Designing a nanobody against the toxin Doc

A tryptophan on one of the target's helices is the landmark of this site, with a tyrosine next to it, an arginine on another helix and a stretch of loop nearby. The target is the toxin Doc from Actinomycetes, and the binder is a 120-residue nanobody.

Target sequence: MHYLTLPQLLNLAERLGAAEVRDYGLLDSALARPQSSVFGQDAYPDVWQKAAALMESLARNHALVDGNKRLSWYATWVFLHLNGHPLDADFDVDEAEAFVLDVCQGALDVPKIAAQLPRFAR

Starting nanobody: EVQLVESGGGLVQAGGSLRLSCAASGFTISNLDATWYRQAPGKEREWVAAILFIDLKVYADSVKGRFTISRDNSKNTVYLQMNSLKPEDTAVYYCNVATLGLGGRRISYWGQGTQVTVSS

Folding the sequences together gives this model.
């Protein structure tokens, strides 16, 4: 299992034009969440649940002044690429936008986000 | 005019090497995500390797250790170095250059493909 680092995430935010950070600690927290354990067991036992935990945290924690939505989507797919699940090069942008907005608004919990992410993979 | 042109395919014996090129014109690749796919006759298109705009390189398990993706921004070109080729690597190889992010103009350009044939 390959995880994103803070330097990678900051580079991604900069390249997205979203580099103004309100709270670096919230970025660290989002990166740490996929690796969380509960009673010595992995809190997010599969790659899709790990990706969903990362996505939810980045989308909702407001670590950036602007661009949290864009970062949550792309960072999630960088994580999924690192772990052998590439984004479909011709994914449906309108469906992706609607999905990410639902995540940002808290309409989807981690299990529901994890169930939806494979729809965009190829 | 926007174009992606793959080149470097051909016939090679098993164990041989080829270098594929994907040259872009009419747009700049430096902030885009580049992906090599392949498709053998009668099979679905298969992801092979990607180089993301943050210069992160990722590979399908079937090609790890044998293939290397790279990008030369000064030549606006993506490369796939293929070593230790096997007959199962026989396919048409396609280059895609795209935006995988949200919030901007959607770009996804495909080349026409280059044939790679590996004889045993």
């Amino acid at each position: 299992m390959h995880y994103l680092t803070l330097p990678q995430l900051l580079n991604l935010a900069e390249r997205l034009g979203a580099a103004e950070v309100r709270d670096y600690g919230l970025l660290d927290s989002a990166l740490a969440r996929p690796q969380s354990s509960v009673f010595g067991q992995d809190a997010y036992p599969d790659v899709w649940q790990k990706a969903a935990a990362l996505m939810e945290s980045l989308a909702r924690n407001h670590a950036l002044v602007d661009g949290n939505k864009r970062l949550s989507w792309y960072a999630t797919w960088v994580f999924l690429h690192l772990n052998g699940h590439p984004l479909d090069a011709d994914f449906d942008v309108d469906e992706a936008e609607a999905f990410v907005l639902d995540v940002c608004q808290g309409a989807l919990d981690v299990p529901k986000i994890a169930a939806q992410l494979p729809r965009f993979a190829r | 005019e926007v174009q992606l042109v793959e080149s470097g395919g051909g016939l090679v014996q098993a164990g041989g090497s080829l270098r594929l090129s994907c040259a872009a014109s009419g747009f700049t690749i430096s902030n885009l995500d580049a992906t090599w796919y392949r498709q053998a006759p009668g099979k679905e298109r298969e992801w092979v390797a990607a180089i993301l705009f943050i210069d992160l390189k990722v590979y399908a398990d079937s090609v790890k250790g044998r293939f290397t993706i790279s990008r030369d921004n000064s030549k606006n070109t993506v490369y796939l170095q293929m070593n230790s080729l096997k007959p199962e690597d026989t396919a048409v190889y396609y280059c895609n250059v795209a935006t995988l992010g949200l919030g901007g103009r959607r770009i996804s350009y495909w080349g026409q493909g280059t044939q790679v044939t590996v004889s045993s």

Every structure here is a model, and every verdict on binding is a prediction from the modelled interface, not a measurement. Numbering is sequential along each chain, not by an antibody scheme.

At the start, the binder's CDR2 lies against target Leu12, Arg15, Tyr74 and their neighbours, while CDR3 runs from that tryptophan, Trp73, to the loop around Ala89. Each step makes replacements in the parent, meaning the best design so far, and is compared with it.

Step 1. In the presence of F53H and L100Q, predicted binding is greatly diminished. In CDR2, His53 gains a hydrogen bond to target Tyr74 but gives up the phenylalanine's packing on Leu12 and Leu16. In CDR3, Gln100 keeps the leucine's contacts and adds Tyr74. Both put polar groups on greasy surface, a plausible cost, though their shares can't be separated.

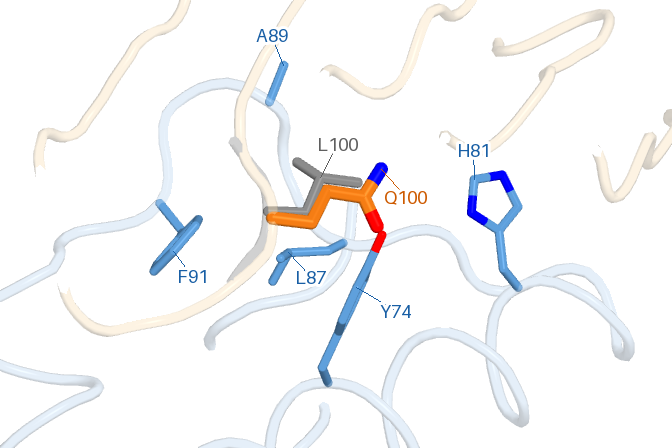
L100Q near target Tyr74, His81 and Leu87, with the old side chain gray, the new one orange and target residues blue. Only one of the repeated predictions is pictured each time, with dashes for its possible hydrogen bonds; the text counts only contacts that most of the models share.

Step 2. For T99N with S108N, the predicted effect is favorable, and this becomes the parent. Both are in CDR3. Residue 99 only grazes target Phe91 either way, and Asn108 hydrogen-bonds to Asp90 and the Ala89 backbone just as serine does. The contacts don't explain the gain.

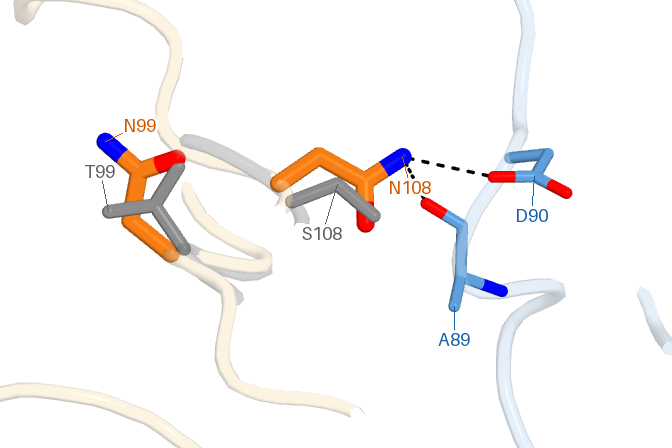
S108N and T99N, shown with target Ala89 and Asp90.

Step 3. Think of L100V as a predicted downgrade. Valine keeps the backbone hydrogen bond to target Trp73 and the packing on Leu87, and adds Tyr74, but binder Asp33 loses its hydrogen bond to that tyrosine. A shorter side chain that branches right beside the backbone may fit less well here.

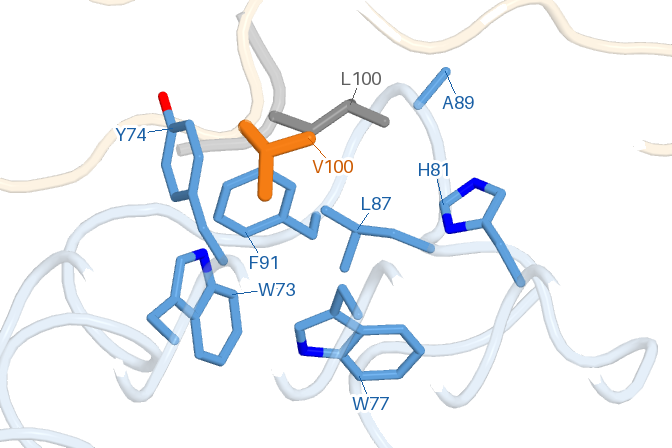
L100V among target Trp73, Tyr74, Trp77 and Leu87.

Step 4. Next come F53W and L102Q, and the predicted call is much weaker binding. Trp53 picks up target Asn11 and a hydrogen bond to Tyr74, but loses Leu16 and the backbone bond to Arg15. In CDR3, Leu102 packs on target Trp73, Phe91, Ala96, Glu97 and Val100, whereas glutamine keeps only Trp73 and Glu97. Either loss could matter.

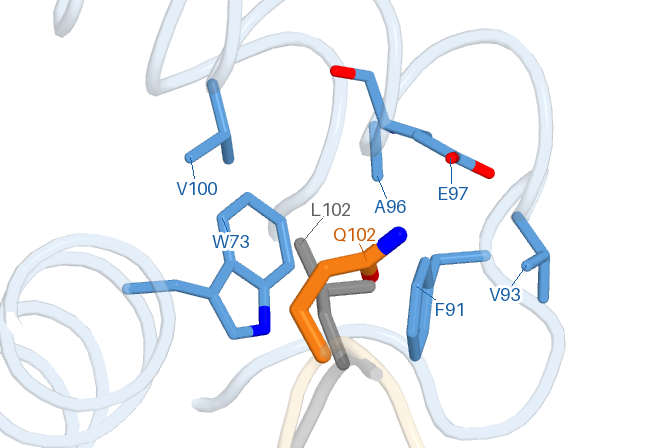
L102Q with target Trp73, Phe91, Glu97 and Val100.

Step 5. The modelled grip of the D55Y and L102S variant loosens sharply. In CDR2, Tyr55 packs on and hydrogen-bonds to target Arg15, which the aspartate hardly reaches. Little Ser102, however, retains only Trp73. I suspect the uncovered hydrophobic patch, although the pairing prevents a firm assignment.

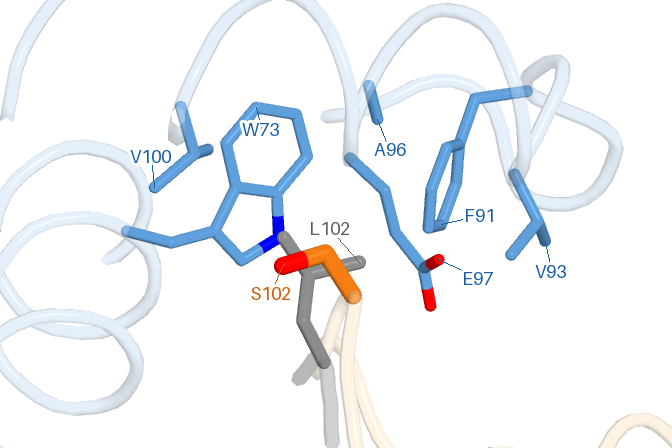
L102S with target Trp73, Phe91, Ala96 and Val100.

Step 6. Relative to the parent, L52P with G103L makes a far poorer predicted binder. Proline in CDR2 gives up the leucine's packing on target Val78 and His81. In CDR3, Leu103 gains Arg70, where glycine only brushes Glu97. Framework Tyr37 and Trp110 also lose contacts with the target's loop. Both replacements restrict the backbone, so altered loop shapes may contribute.

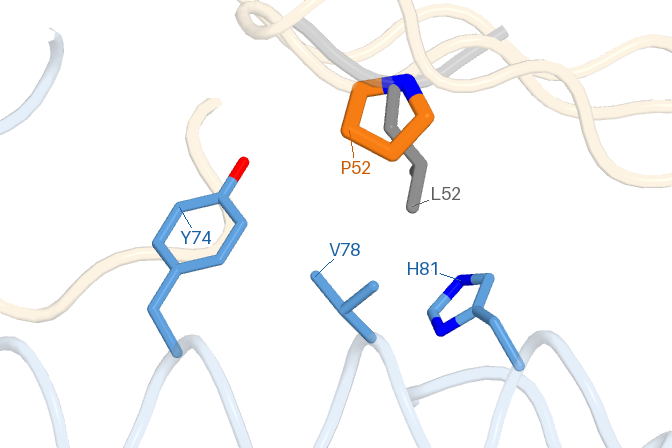
L52P beside target Tyr74, Val78 and His81.

Step 7. With L102E, computed binding appears diminished. Glutamate loses all of the leucine's packing and merely skims target Tyr74 and Val93. This isolates position 102: a carboxylate is probably unwelcome on a largely nonpolar patch that already has the negative Glu97 beside it.

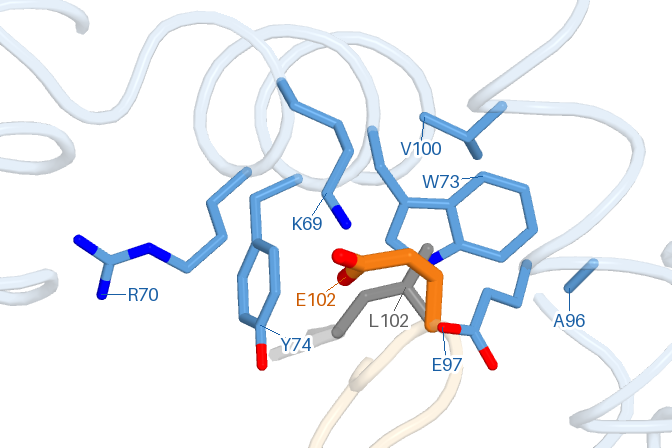
L102E with target Trp73, Tyr74, Glu97 and Val100.

Step 8. For D33S with L56M, the predicted effect is about nil, so the parent stays. Ser33 in CDR1 drops the hydrogen bond to target Tyr74, while Met56 in CDR2 keeps Leu82 and adds Gln8. Either both are tolerated, or a loss and a gain cancel.

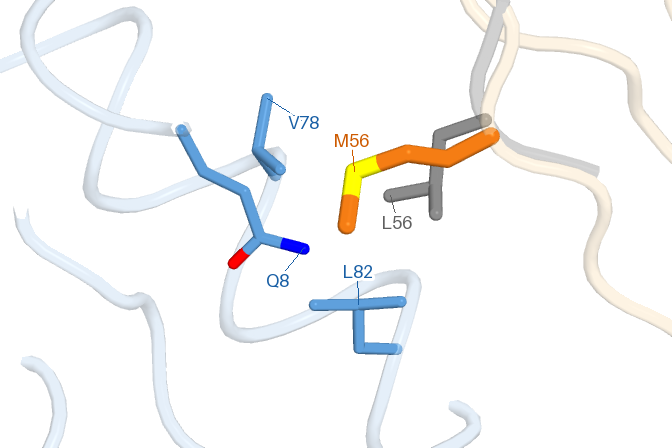
L56M near target Gln8, Val78 and Leu82.

Step 9. Consider D55S a neutral replacement in the prediction, and it isn't kept. The aspartate has only glancing contact with target Arg15 in this parent, and serine has no lasting contact, so there seems little to lose.

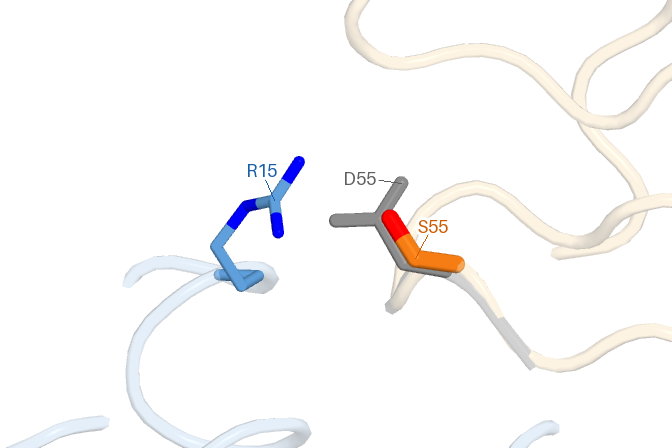
D55S beside target Arg15.

Step 10. On N108Y, the predicted call is reduced binding. Tyrosine packs on target Asp90 and still hydrogen-bonds to it, but the bond to the Ala89 backbone goes. The long ring likely carries its hydroxyl too far out to serve both partners.

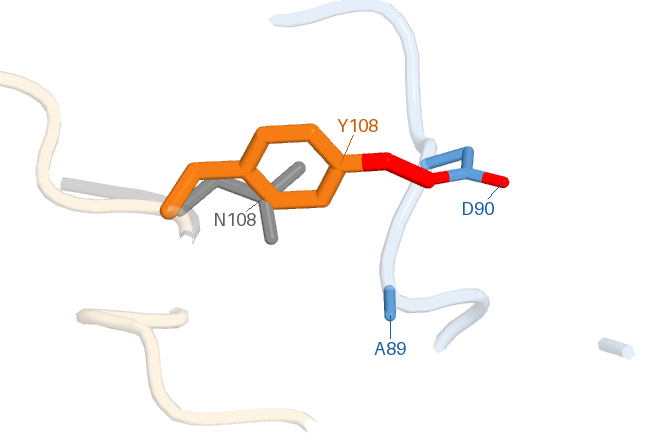
N108Y with target Ala89 and Asp90.

Step 11. With K57E and A98M, the modelled grip tightens, giving a new parent. Residue 57 in CDR2 makes no lasting target contact with either charge. Met98 in CDR3 reaches target Leu87 and Ala89, which alanine does not, and framework Tyr37 and Arg45 pick up target Arg122. A few contacts go, including the Asp33 bond to Tyr74. The added hydrophobic packing is the natural explanation, but the charge reversal could also contribute.

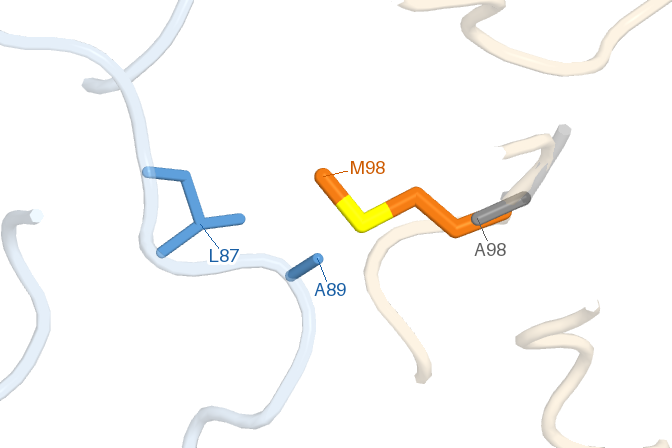
A98M with target Leu87 and Ala89.

Step 12. Against the parent, I54Y gives a much poorer predicted binder. In this parent, CDR2's Ile54 nestles among target Asn11, Leu12, Arg15 and Val78; tyrosine keeps only Arg15, and the binder shifts position. Arg15 loses both its backbone bond from binder Phe53 and a salt bridge that Asp55 makes by now. The ring is probably too bulky for this spot.

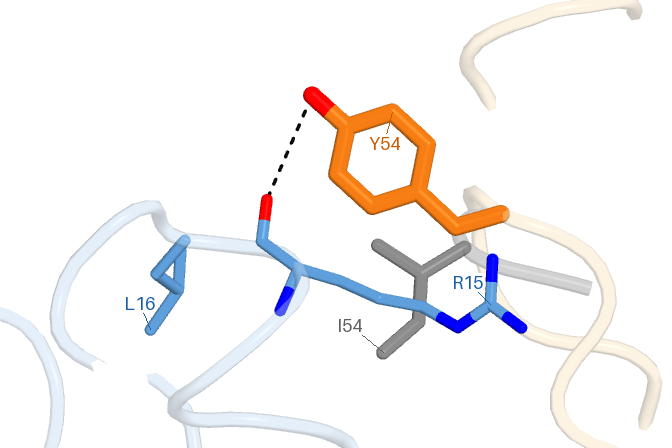
I54Y near target Arg15 and Leu16, with the old binder laid onto the new pose.

Step 13. In the presence of L100I and G101A, predicted binding is diminished. Leu100 now packs on target Trp73, Tyr74, Trp77 and Leu87, with backbone bonds to the first two. Isoleucine gains His81 but loses packing on both tryptophans and the bond to Tyr74. Next door, Ala101 adds packing on Tyr74, which evidently doesn't rescue the pair.

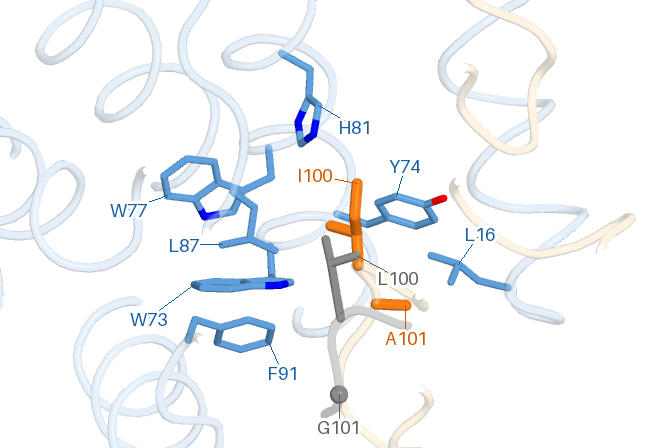
L100I and G101A with target Trp73, Tyr74, Trp77 and His81.

Step 14. For F53I, the predicted effect is favorable, and it is carried forward. Isoleucine keeps target Leu12, Arg15 and Tyr74 and the backbone bond to Arg15, giving up only Leu16. Binder Asn31 now packs on Arg15, and a close approach between binder Arg71 and that like-charged arginine disappears. A compact hydrophobe may let the surroundings settle better.

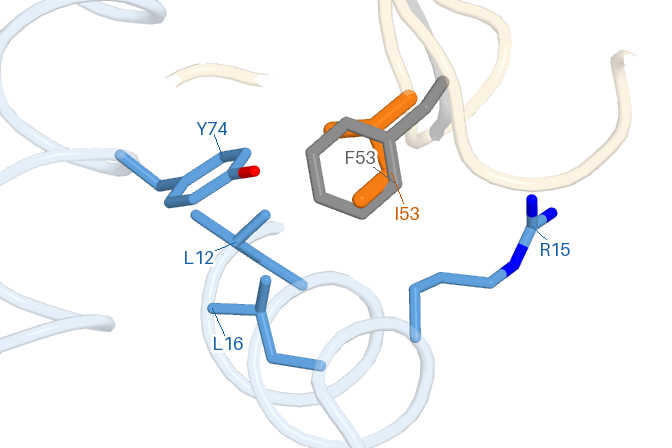
F53I with target Leu12, Arg15, Leu16 and Tyr74.

Step 15. Treat N108H as neutral for predicted binding; asparagine stays. Histidine trades the hydrogen bond to target Asp90 for packing but preserves the one to the Ala89 backbone. Serine and asparagine also make that bond and tyrosine doesn't, which suggests it is the more valuable of the two.

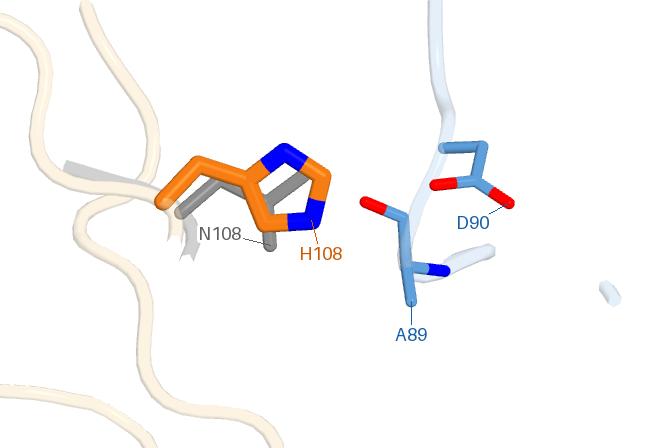
N108H with target Ala89 and Asp90.

Step 16. For I54F with N96S, the predicted call is greatly reduced binding. Phe54 keeps target Asn11 and Leu12 and swaps Gln8 for Arg15, while the Asp55 salt bridge is lost. Residue 96 in CDR3 only brushes Ala89 either way. Given step 12, I suspect the ring, though it isn't isolated here.

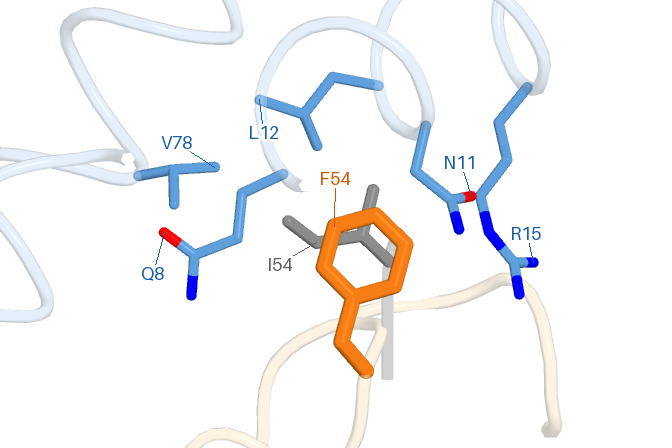
I54F among target Gln8, Asn11, Leu12 and Arg15.

Step 17. With L100I alone, the modelled grip loosens. Again the packing on target Trp73 and Trp77 and the backbone bond to Tyr74 go, as does the Asp55 salt bridge, although binder Asp33 regains Tyr74. Isoleucine is as large and greasy as leucine, so shape is the likely issue: like valine, it branches at the beta carbon.

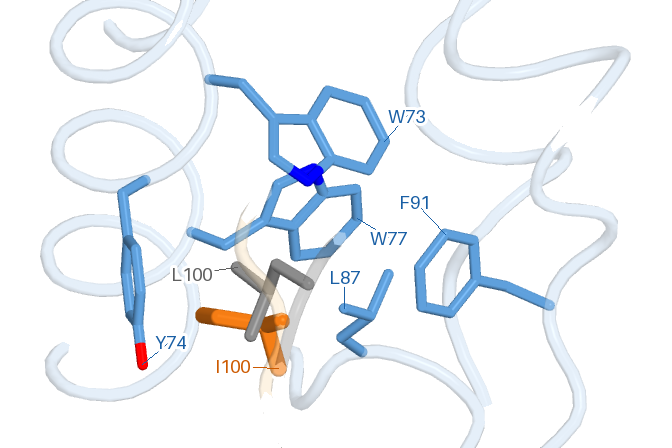
L100I with target Trp73, Tyr74, Trp77 and Leu87.

The best design is the one from step 14, carrying F53I, K57E, A98M, T99N and S108N. Its modelled interface is confident, and it is predicted to bind far better than the start.

Final nanobody: EVQLVESGGGLVQAGGSLRLSCAASGFTISNLDATWYRQAPGKEREWVAAILIIDLEVYADSVKGRFTISRDNSKNTVYLQMNSLKPEDTAVYYCNVMNLGLGGRRINYWGQGTQVTVSS

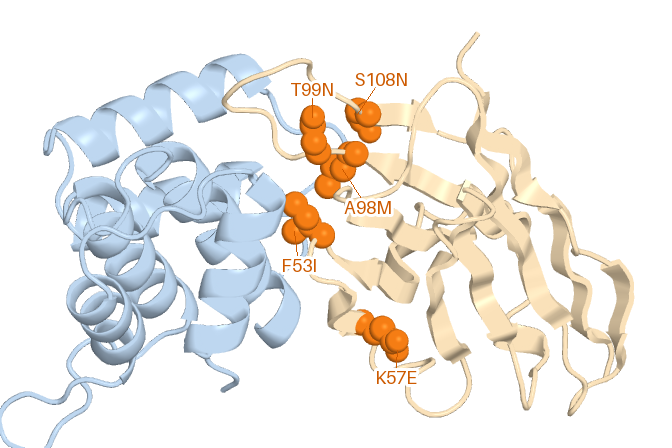
The final complex, with the target pale blue, the binder pale orange and side chains that differ from the start as orange spheres.

So what does this target want? The predictions favor well-fitted aliphatic side chains in both CDR2 and CDR3. In CDR3, that means Leu100 against target Trp73, Tyr74, Trp77 and Leu87, and Leu102 against Trp73 and Val100. Met98 on Leu87 and Ala89 looks useful, though it is only tested in a pair. In CDR2, they favor isoleucine at 53 and 54 along the helix bearing Leu12 and Arg15, with Leu52 retained on Val78 and His81. At binder position 108, they favor a modest polar side chain that can hydrogen-bond to the Ala89 backbone.

The predictions argue against beta-branching at 100, an acid at 102, and tyrosine at 54 or 108. With less certainty, since these come in pairs, they also disfavor glutamine or serine at 102, phenylalanine at 54, histidine or tryptophan at 53, and proline at 52 alongside leucine at 103.